# Editing a minibinder against glutaredoxin

The target is a glutaredoxin from Negativicutes.

Target sequence: MKNIKIFILHGCPYCHNAMKAWKELTAQEAYQGMTAEWIYEDEHPESAKGFDHYYCPSIFVDETKVYEAHPGDSYEVTAEKVREALNLAR

Starting binder: QYSPEQKELMEIAIEVGREYMKNNGTDSEEYIYNAIKSSVWPRGYKELGMSKEEAKEFIKEALEKAKQ

This is the structural model for those sequences.
Amino acid sequence: MKNIKIFILHGCPYCHNAMKAWKELTAQEAYQGMTAEWIYEDEHPESAKGFDHYYCPSIFVDETKVYEAHPGDSYEVTAEKVREALNLAR
Amino acid sequence: QYSPEQKELMEIAIEVGREYMKNNGTDSEEYIYNAIKSSVWPRGYKELGMSKEEAKEFIKEALEKAKQ
Repeated sequence: MKNIKIFILHGCPYCHNAMKAWKELTAQEAYQGMTAEWIYEDEHPESAKGFDHYYCPSIFVDETKVYEAHPGDSYEVTAEKVREALNLAR
Repeated sequence: QYSPEQKELMEIAIEVGREYMKNNGTDSEEYIYNAIKSSVWPRGYKELGMSKEEAKEFIKEALEKAKQ
């Protein structure tokens, strides 16, 4: 199983979409037991050193960027990308 | 006075705020602020060297302009 890192910010509505999607997807048996490292970049900006993203949320599987949110992304877009990250990492 | 890079980020931040208000039908400053934060924080810190306080004031300015 590869490592999933998800960079988020406190209060960010797009980050909330990713959190909600993660919770719903990992409740499914296909993704049971999968975990991610959730990194609050606004609290620990040094934790994003070496990761190439300009928007949050951003999802990396090992060091490959699977998703970088863009303004206006719907919940469905974000949820699709969270599922892609889970599939890639398992 | 903002550098060319900061001016570019300000334009992005304002557009993020305007799009958020339009798409969500809200003028809640808290929600708009946090939406703008998603586009300002990673680049502002990593590439422009903004402190946390500078980023906060930058986002507040973008919020005010987005509401105009």

Every structure and binding outcome described here is computed, not measured.

## P42N+K46R

Binder P42 rests against target E41, H53, Y54 and Y55, while binder K46 touches target A48 and hydrogen-bonds to H53 and the F51 and H53 backbones. What follows from P42N+K46R, both in helix 2?

Predicted binding is reduced, and the mutant cannot be placed confidently on the target. Arginine keeps the charge, so shape may matter here, though either edit could be responsible.

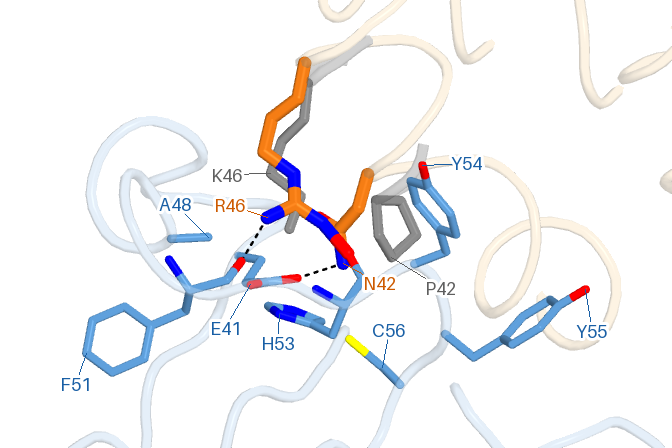
P42N+K46R near target E41, F51 and H53 to Y55, with old side chains gray, new ones orange and target residues blue. Throughout, dashed lines are the polar contacts of just the one model drawn; the text follows the consensus of the predictions, so the two can differ.

## N34G+K52A

Binder N34 in helix 2 lies against target G11, and binder K52 in helix 3 grazes target D42 and E43. How does N34G+K52A fare?

Computed binding goes up sharply, making this the current lead. G34 only brushes target G11, C12 and P13, A52 has no lasting contact, and binder W41 loses its hydrogen bond to the target E41 backbone. Removing a side chain may ease crowding by the G11 loop, but the edits are not tested separately.

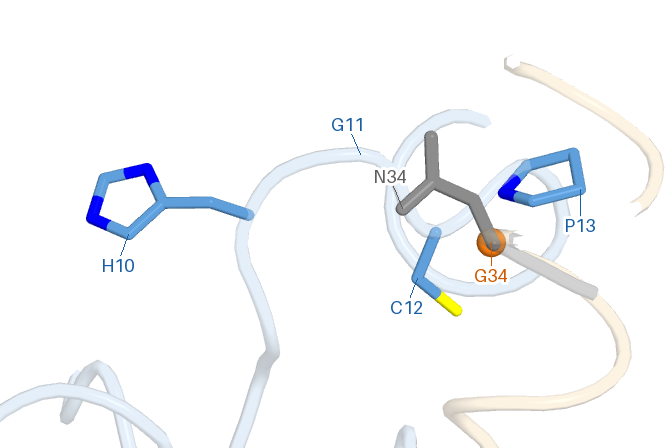
N34G beside target H10, G11, C12 and P13.

## R43K+K46H

Binder R43 leans on target Y54. In the current lead, binder K46 touches target A48 and Y54 and hydrogen-bonds to F51 and H53. What does R43K+K46H do?

The mutant is far inferior by the score. K43 still meets Y54, but H46, though touching A48, trades the lysine's hydrogen bonds for one to target E41. Binder A35 also leaves target P13, and binder P42 leaves E41. Histidine may be too short to replace lysine.

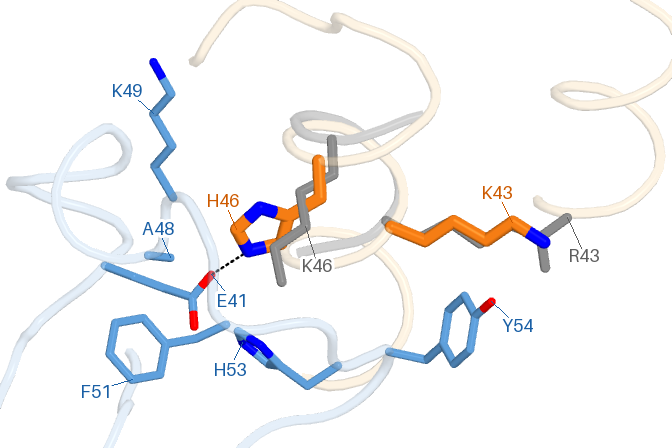
R43K+K46H among target E41, A48, F51, H53 and Y54.

## Y31V+R43F

In helix 2, binder Y31 skims target P13, and binder R43 sits against target Y54. Where does Y31V+R43F lead?

Predicted binding is greatly reduced. Yet V31 settles against P13, F43 stays on Y54, and binder Y20 gains contact with target Y14. These contacts do not explain the loss.

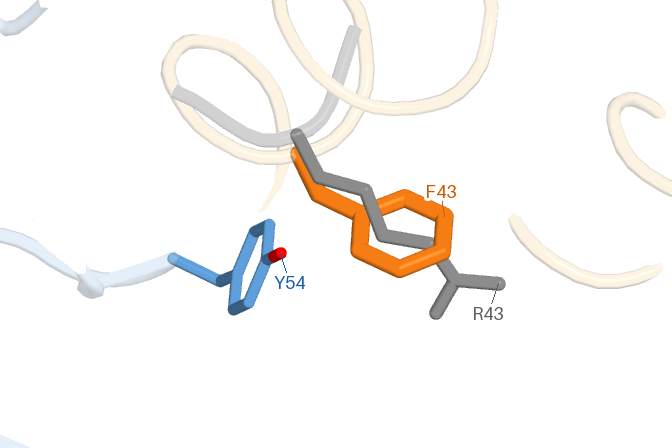
R43F next to target Y54.

## A35F

Binder A35, in helix 2, touches target P13 and Y14. What happens with the larger side chain of A35F?

Computed binding goes down steeply. F35 meets the same two residues, but binder V16, Y20 and K37 lose their contacts with target P71, P13 and L9, respectively. Binder S38 gains target Y14, and binder K46 bonds to target E41 and Y54. The ring probably wedges the binder into a different position.

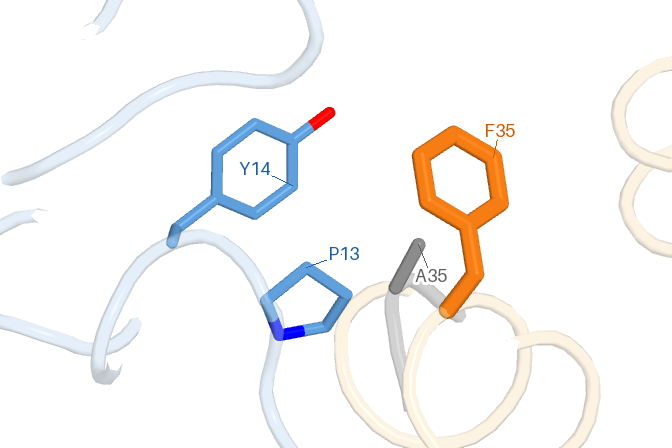
A35F against target P13 and Y14.

## W41H+K46T

Binder W41, in helix 2, covers target L9 and D42, and binder K46 hydrogen-bonds to target F51 and H53. What is the effect of W41H+K46T?

By the score, this mutant is much inferior, and no reliable bound arrangement emerges. Histidine offers less nonpolar surface than tryptophan, and threonine lacks lysine's reach and charge. Either loss could unseat the helix.

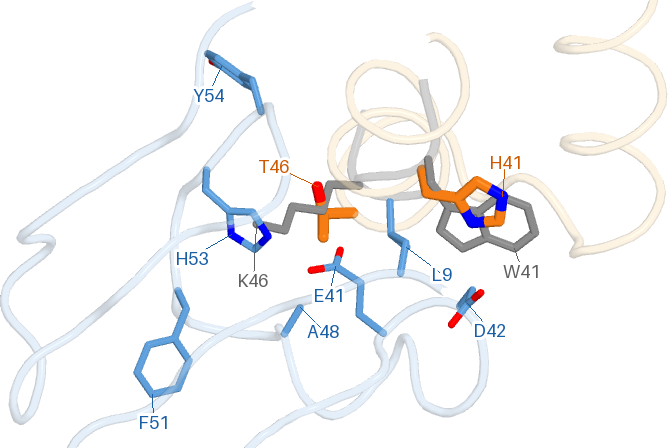
W41H+K46T near target L9, D42, F51 and H53.

## V16A+E61D

Binder V16 in helix 1 rests on target P71, while binder E61 in helix 3 has no persistent target contact. How does V16A+E61D compare with the current lead?

Predicted binding is greatly improved, and the mutant becomes the current lead. A16 still touches P71, D61 stays off the interface, and binder S38 gains a second hydrogen bond to the target C56 backbone. The smaller alanine may let the binder seat more closely, although E61D could also contribute.

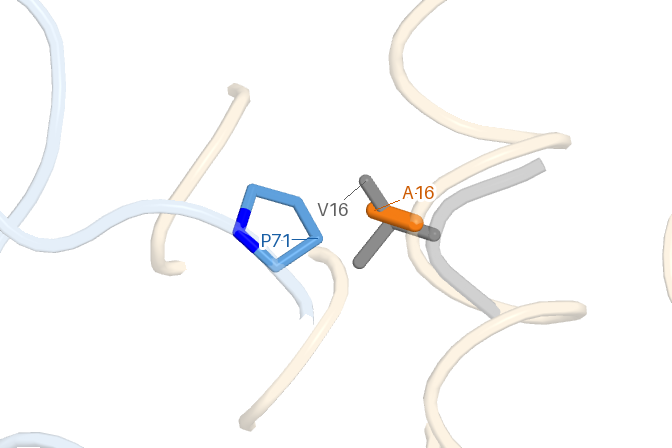
V16A beside target P71.

## W41H+K46Y

Binder W41 still lies over target L9 and D42, and binder K46 still bonds to target F51 and H53. What comes of W41H+K46Y?

Computed binding goes down a long way, and the binder's placement becomes uncertain. Tyrosine is longer than threonine but also lacks a flexible, charged tip. Because both mutants contain W41H, that edit alone might account for both results.

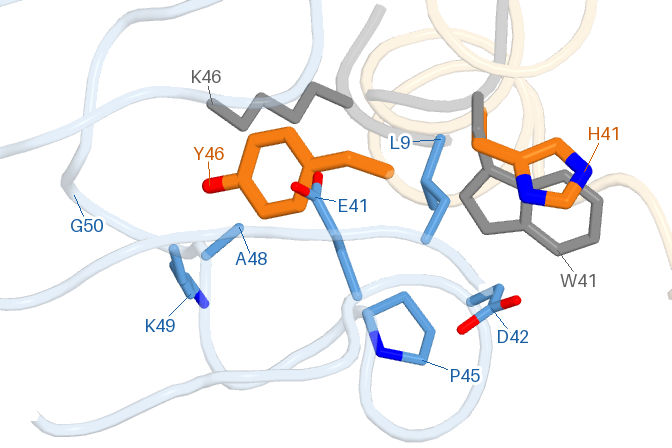
W41H+K46Y near target L9, E41, D42, P45 and A48.

## S38V+W41K

Binder S38, in helix 2, makes two hydrogen bonds to the target C56 backbone, one from its own backbone. Binder W41 contacts target L9 and D42. How does S38V+W41K turn out?

Predicted binding is heavily reduced, with no dependable model of the complex. Valine has no hydroxyl to offer C56, and lysine lacks tryptophan's broad face, so the mutant plausibly loses two anchors at once.

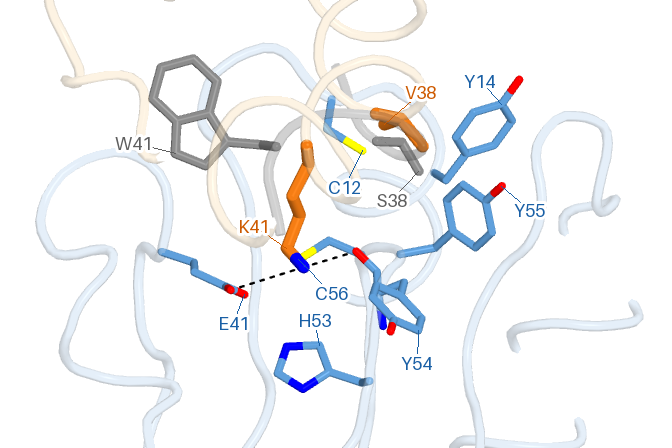
S38V+W41K near target C12, Y14, E41, Y55 and C56.

## Y20D+Y31L

Binder Y20 in helix 1 presses on target P13, which binder Y31 only grazes. What does the score make of Y20D+Y31L?

It rates the mutant far inferior. D20 leaves P13 and just brushes target Y14, while L31 remains marginal. Aromatic rings pack well against proline, and a short, charged aspartate is probably a poor substitute, though Y31L may share the blame.

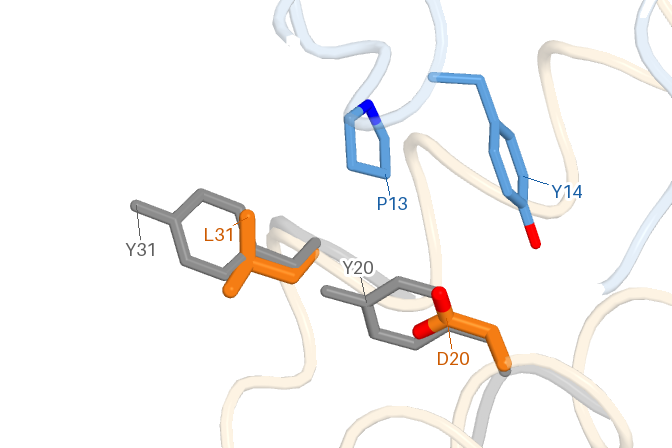
Y20D+Y31L around target P13 and Y14.

## Y31F+P42Q

Binder Y31 makes slight contact with target P13, and binder P42 nestles among target E41, H53, Y54 and Y55. Which way does Y31F+P42Q move the prediction?

Computed binding goes down substantially. F31 still only skims P13. Q42 hydrogen-bonds to E41 and touches E41 and Y54, but gives up H53 and Y55. Binder K46 loses target A48 and its bond to the H53 side chain. As with asparagine, an amide seems unable to reproduce proline's compact fit, although neither is tested alone.

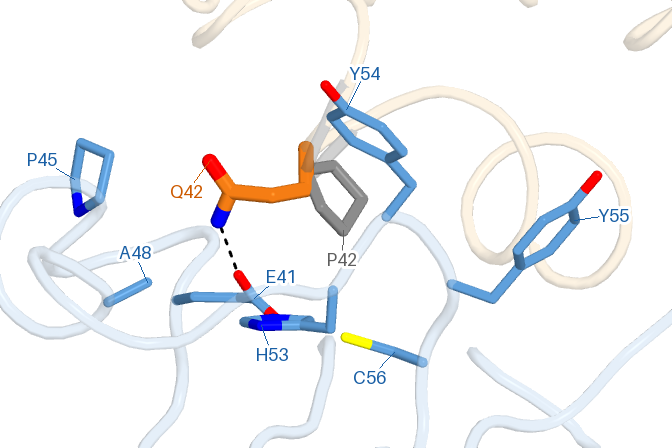
P42Q among target E41, H53, Y54 and Y55.

## E19S+Y20I

In helix 1, binder E19 lies against target P71 and G72, and binder Y20 against target P13. What results from E19S+Y20I?

The mutant is inferior by a wide margin in the score. S19 has no stable contact, and I20 merely grazes target Y14 and G72. Binder Y31 moves onto P13, binder A35 shifts from P13 to Y14, and binder S38 also meets Y14. These gains apparently cannot make up for the contacts lost from helix 1.

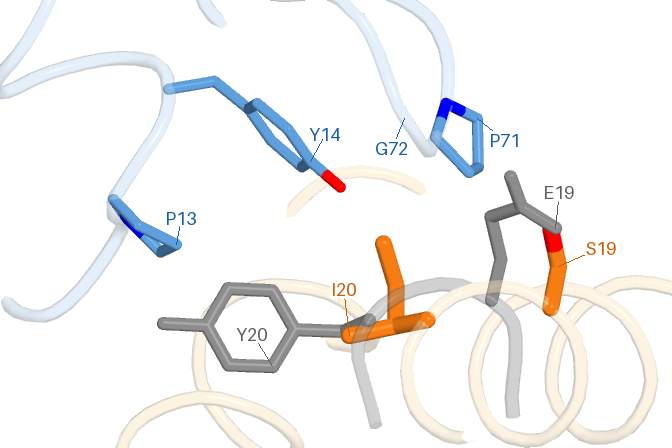
E19S+Y20I near target P13, Y14, P71 and G72.

## S39E+R43E

Binder S39 and R43, in helix 2, touch target Y55 and Y54, respectively. How does the interface respond to S39E+R43E?

Predicted binding is sharply reduced. E39 contacts target P71 instead of Y55, and E43 keeps only a backbone hydrogen bond to Y54. Binder A16 and E19 lose P71, and binder A35 loses target P13, despite new contacts from binder S38 and K46. The longer side chain at 39 may displace helix 1 from P71, and the added negative charge may also hurt.

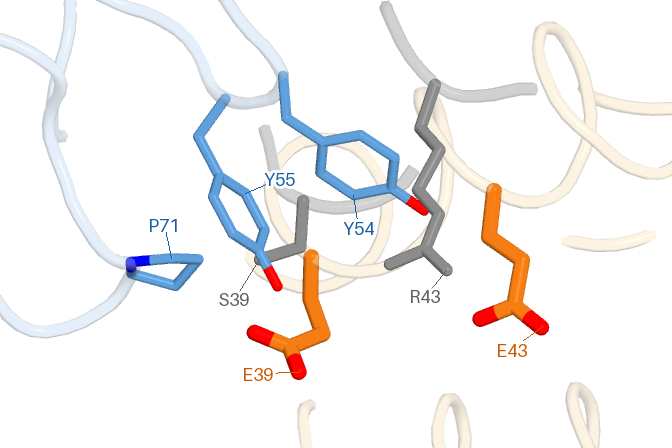
S39E+R43E beside target Y54, Y55 and P71.

## E19V

Binder E19 contacts target P71 and G72. What does E19V do on its own?

Computed binding goes up, and this mutant is now the current lead. V19 keeps the contact with P71 but not G72. A nonpolar side chain likely suits the proline ring better than a charged one, while the serine tried earlier may be too small and polar to hold it.

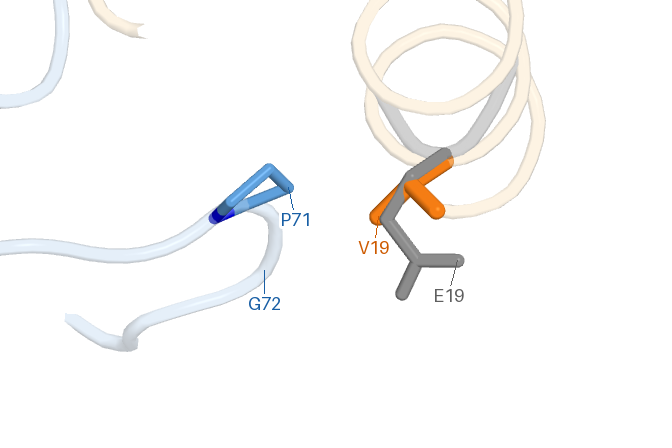
E19V next to target P71 and G72.

## G34R+Y45F

Binder G34 lightly touches target G11, C12 and P13, and binder Y45, in helix 2, rests on target P45. How does G34R+Y45F perform?

Predicted binding is much reduced. R34 lies against G11, F45 stays on P45, and binder K46 adds packing with target H53, but binder S38 loses its second bond to target C56. Like the original asparagine, arginine may crowd the G11 loop, though the lost tyrosine hydroxyl could matter too.

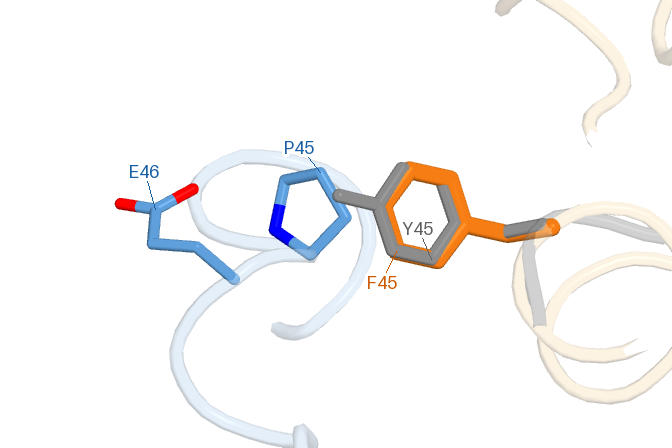
Y45F beside target P45 and E46.

## A35G+K37Q

Binder A35 touches target P13. Binder K37, also in helix 2, lies along target L9 and D42, forms a salt bridge with D42 and hydrogen-bonds to the target H10 backbone. What happens with A35G+K37Q?

The score finds the mutant far inferior. G35 only brushes target P13 and Y14. Q37 keeps L9 and H10 but loses D42, and binder S38 loses its second bond to target C56. The missing charge and methyl group are both plausible causes, and another glycine may loosen the helix.

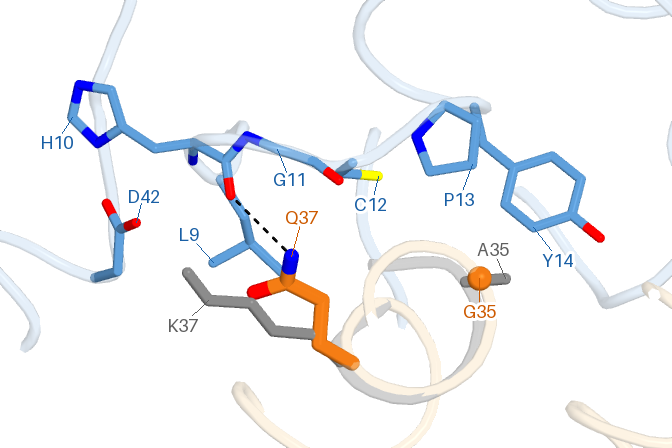
A35G+K37Q near target L9, H10, P13, Y14 and D42.

## The best design and what the target favors

The best design carries N34G+K52A, V16A+E61D and E19V. Its predicted binding is greatly improved over the start, and its interface is modelled with confidence.

Final binder: QYSPEQKELMEIAIEAGRVYMKNNGTDSEEYIYGAIKSSVWPRGYKELGMSAEEAKEFIKDALEKAKQ

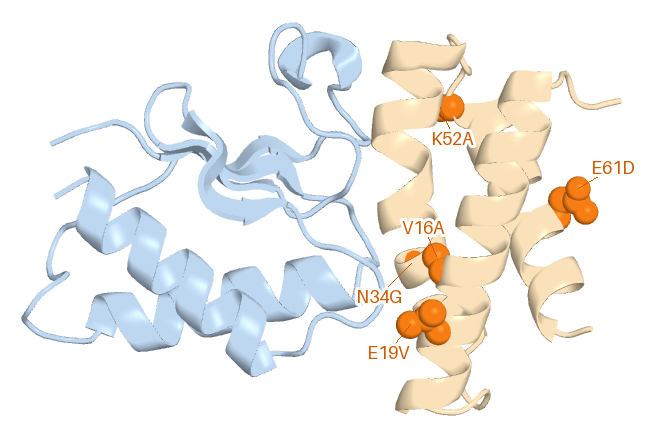
The final complex, with the target pale blue, the binder pale orange and side chains that differ from the start as orange spheres.

The predictions favor an interface carried mainly by binder helix 2. Its K37 supplies a positive charge for target D42, S38 a small hydrogen-bonding residue for target C56, and W41 a broad ring over target L9. Compact binder P42 fits against target H53 to Y55, and the long binder K46 reaches target F51 and H53. Binder S39, R43, Y45 and E47 add contacts with target Y55, Y54 and P45. Most of these preferences are inferred from paired edits, and E47 is never varied.

Near target G11 and P13, the predictions favor little bulk, with glycine at binder position 34 and alanine at 35. In helix 1, they favor the Y20 ring on target P13 and the modest nonpolar side chains of A16 and V19 on target P71. They argue against large residues at binder positions 34 and 35, glutamates at 39 and 43 together, and giving up Y20, K37, S38, W41, P42 or K46, even when the replacement makes new contacts.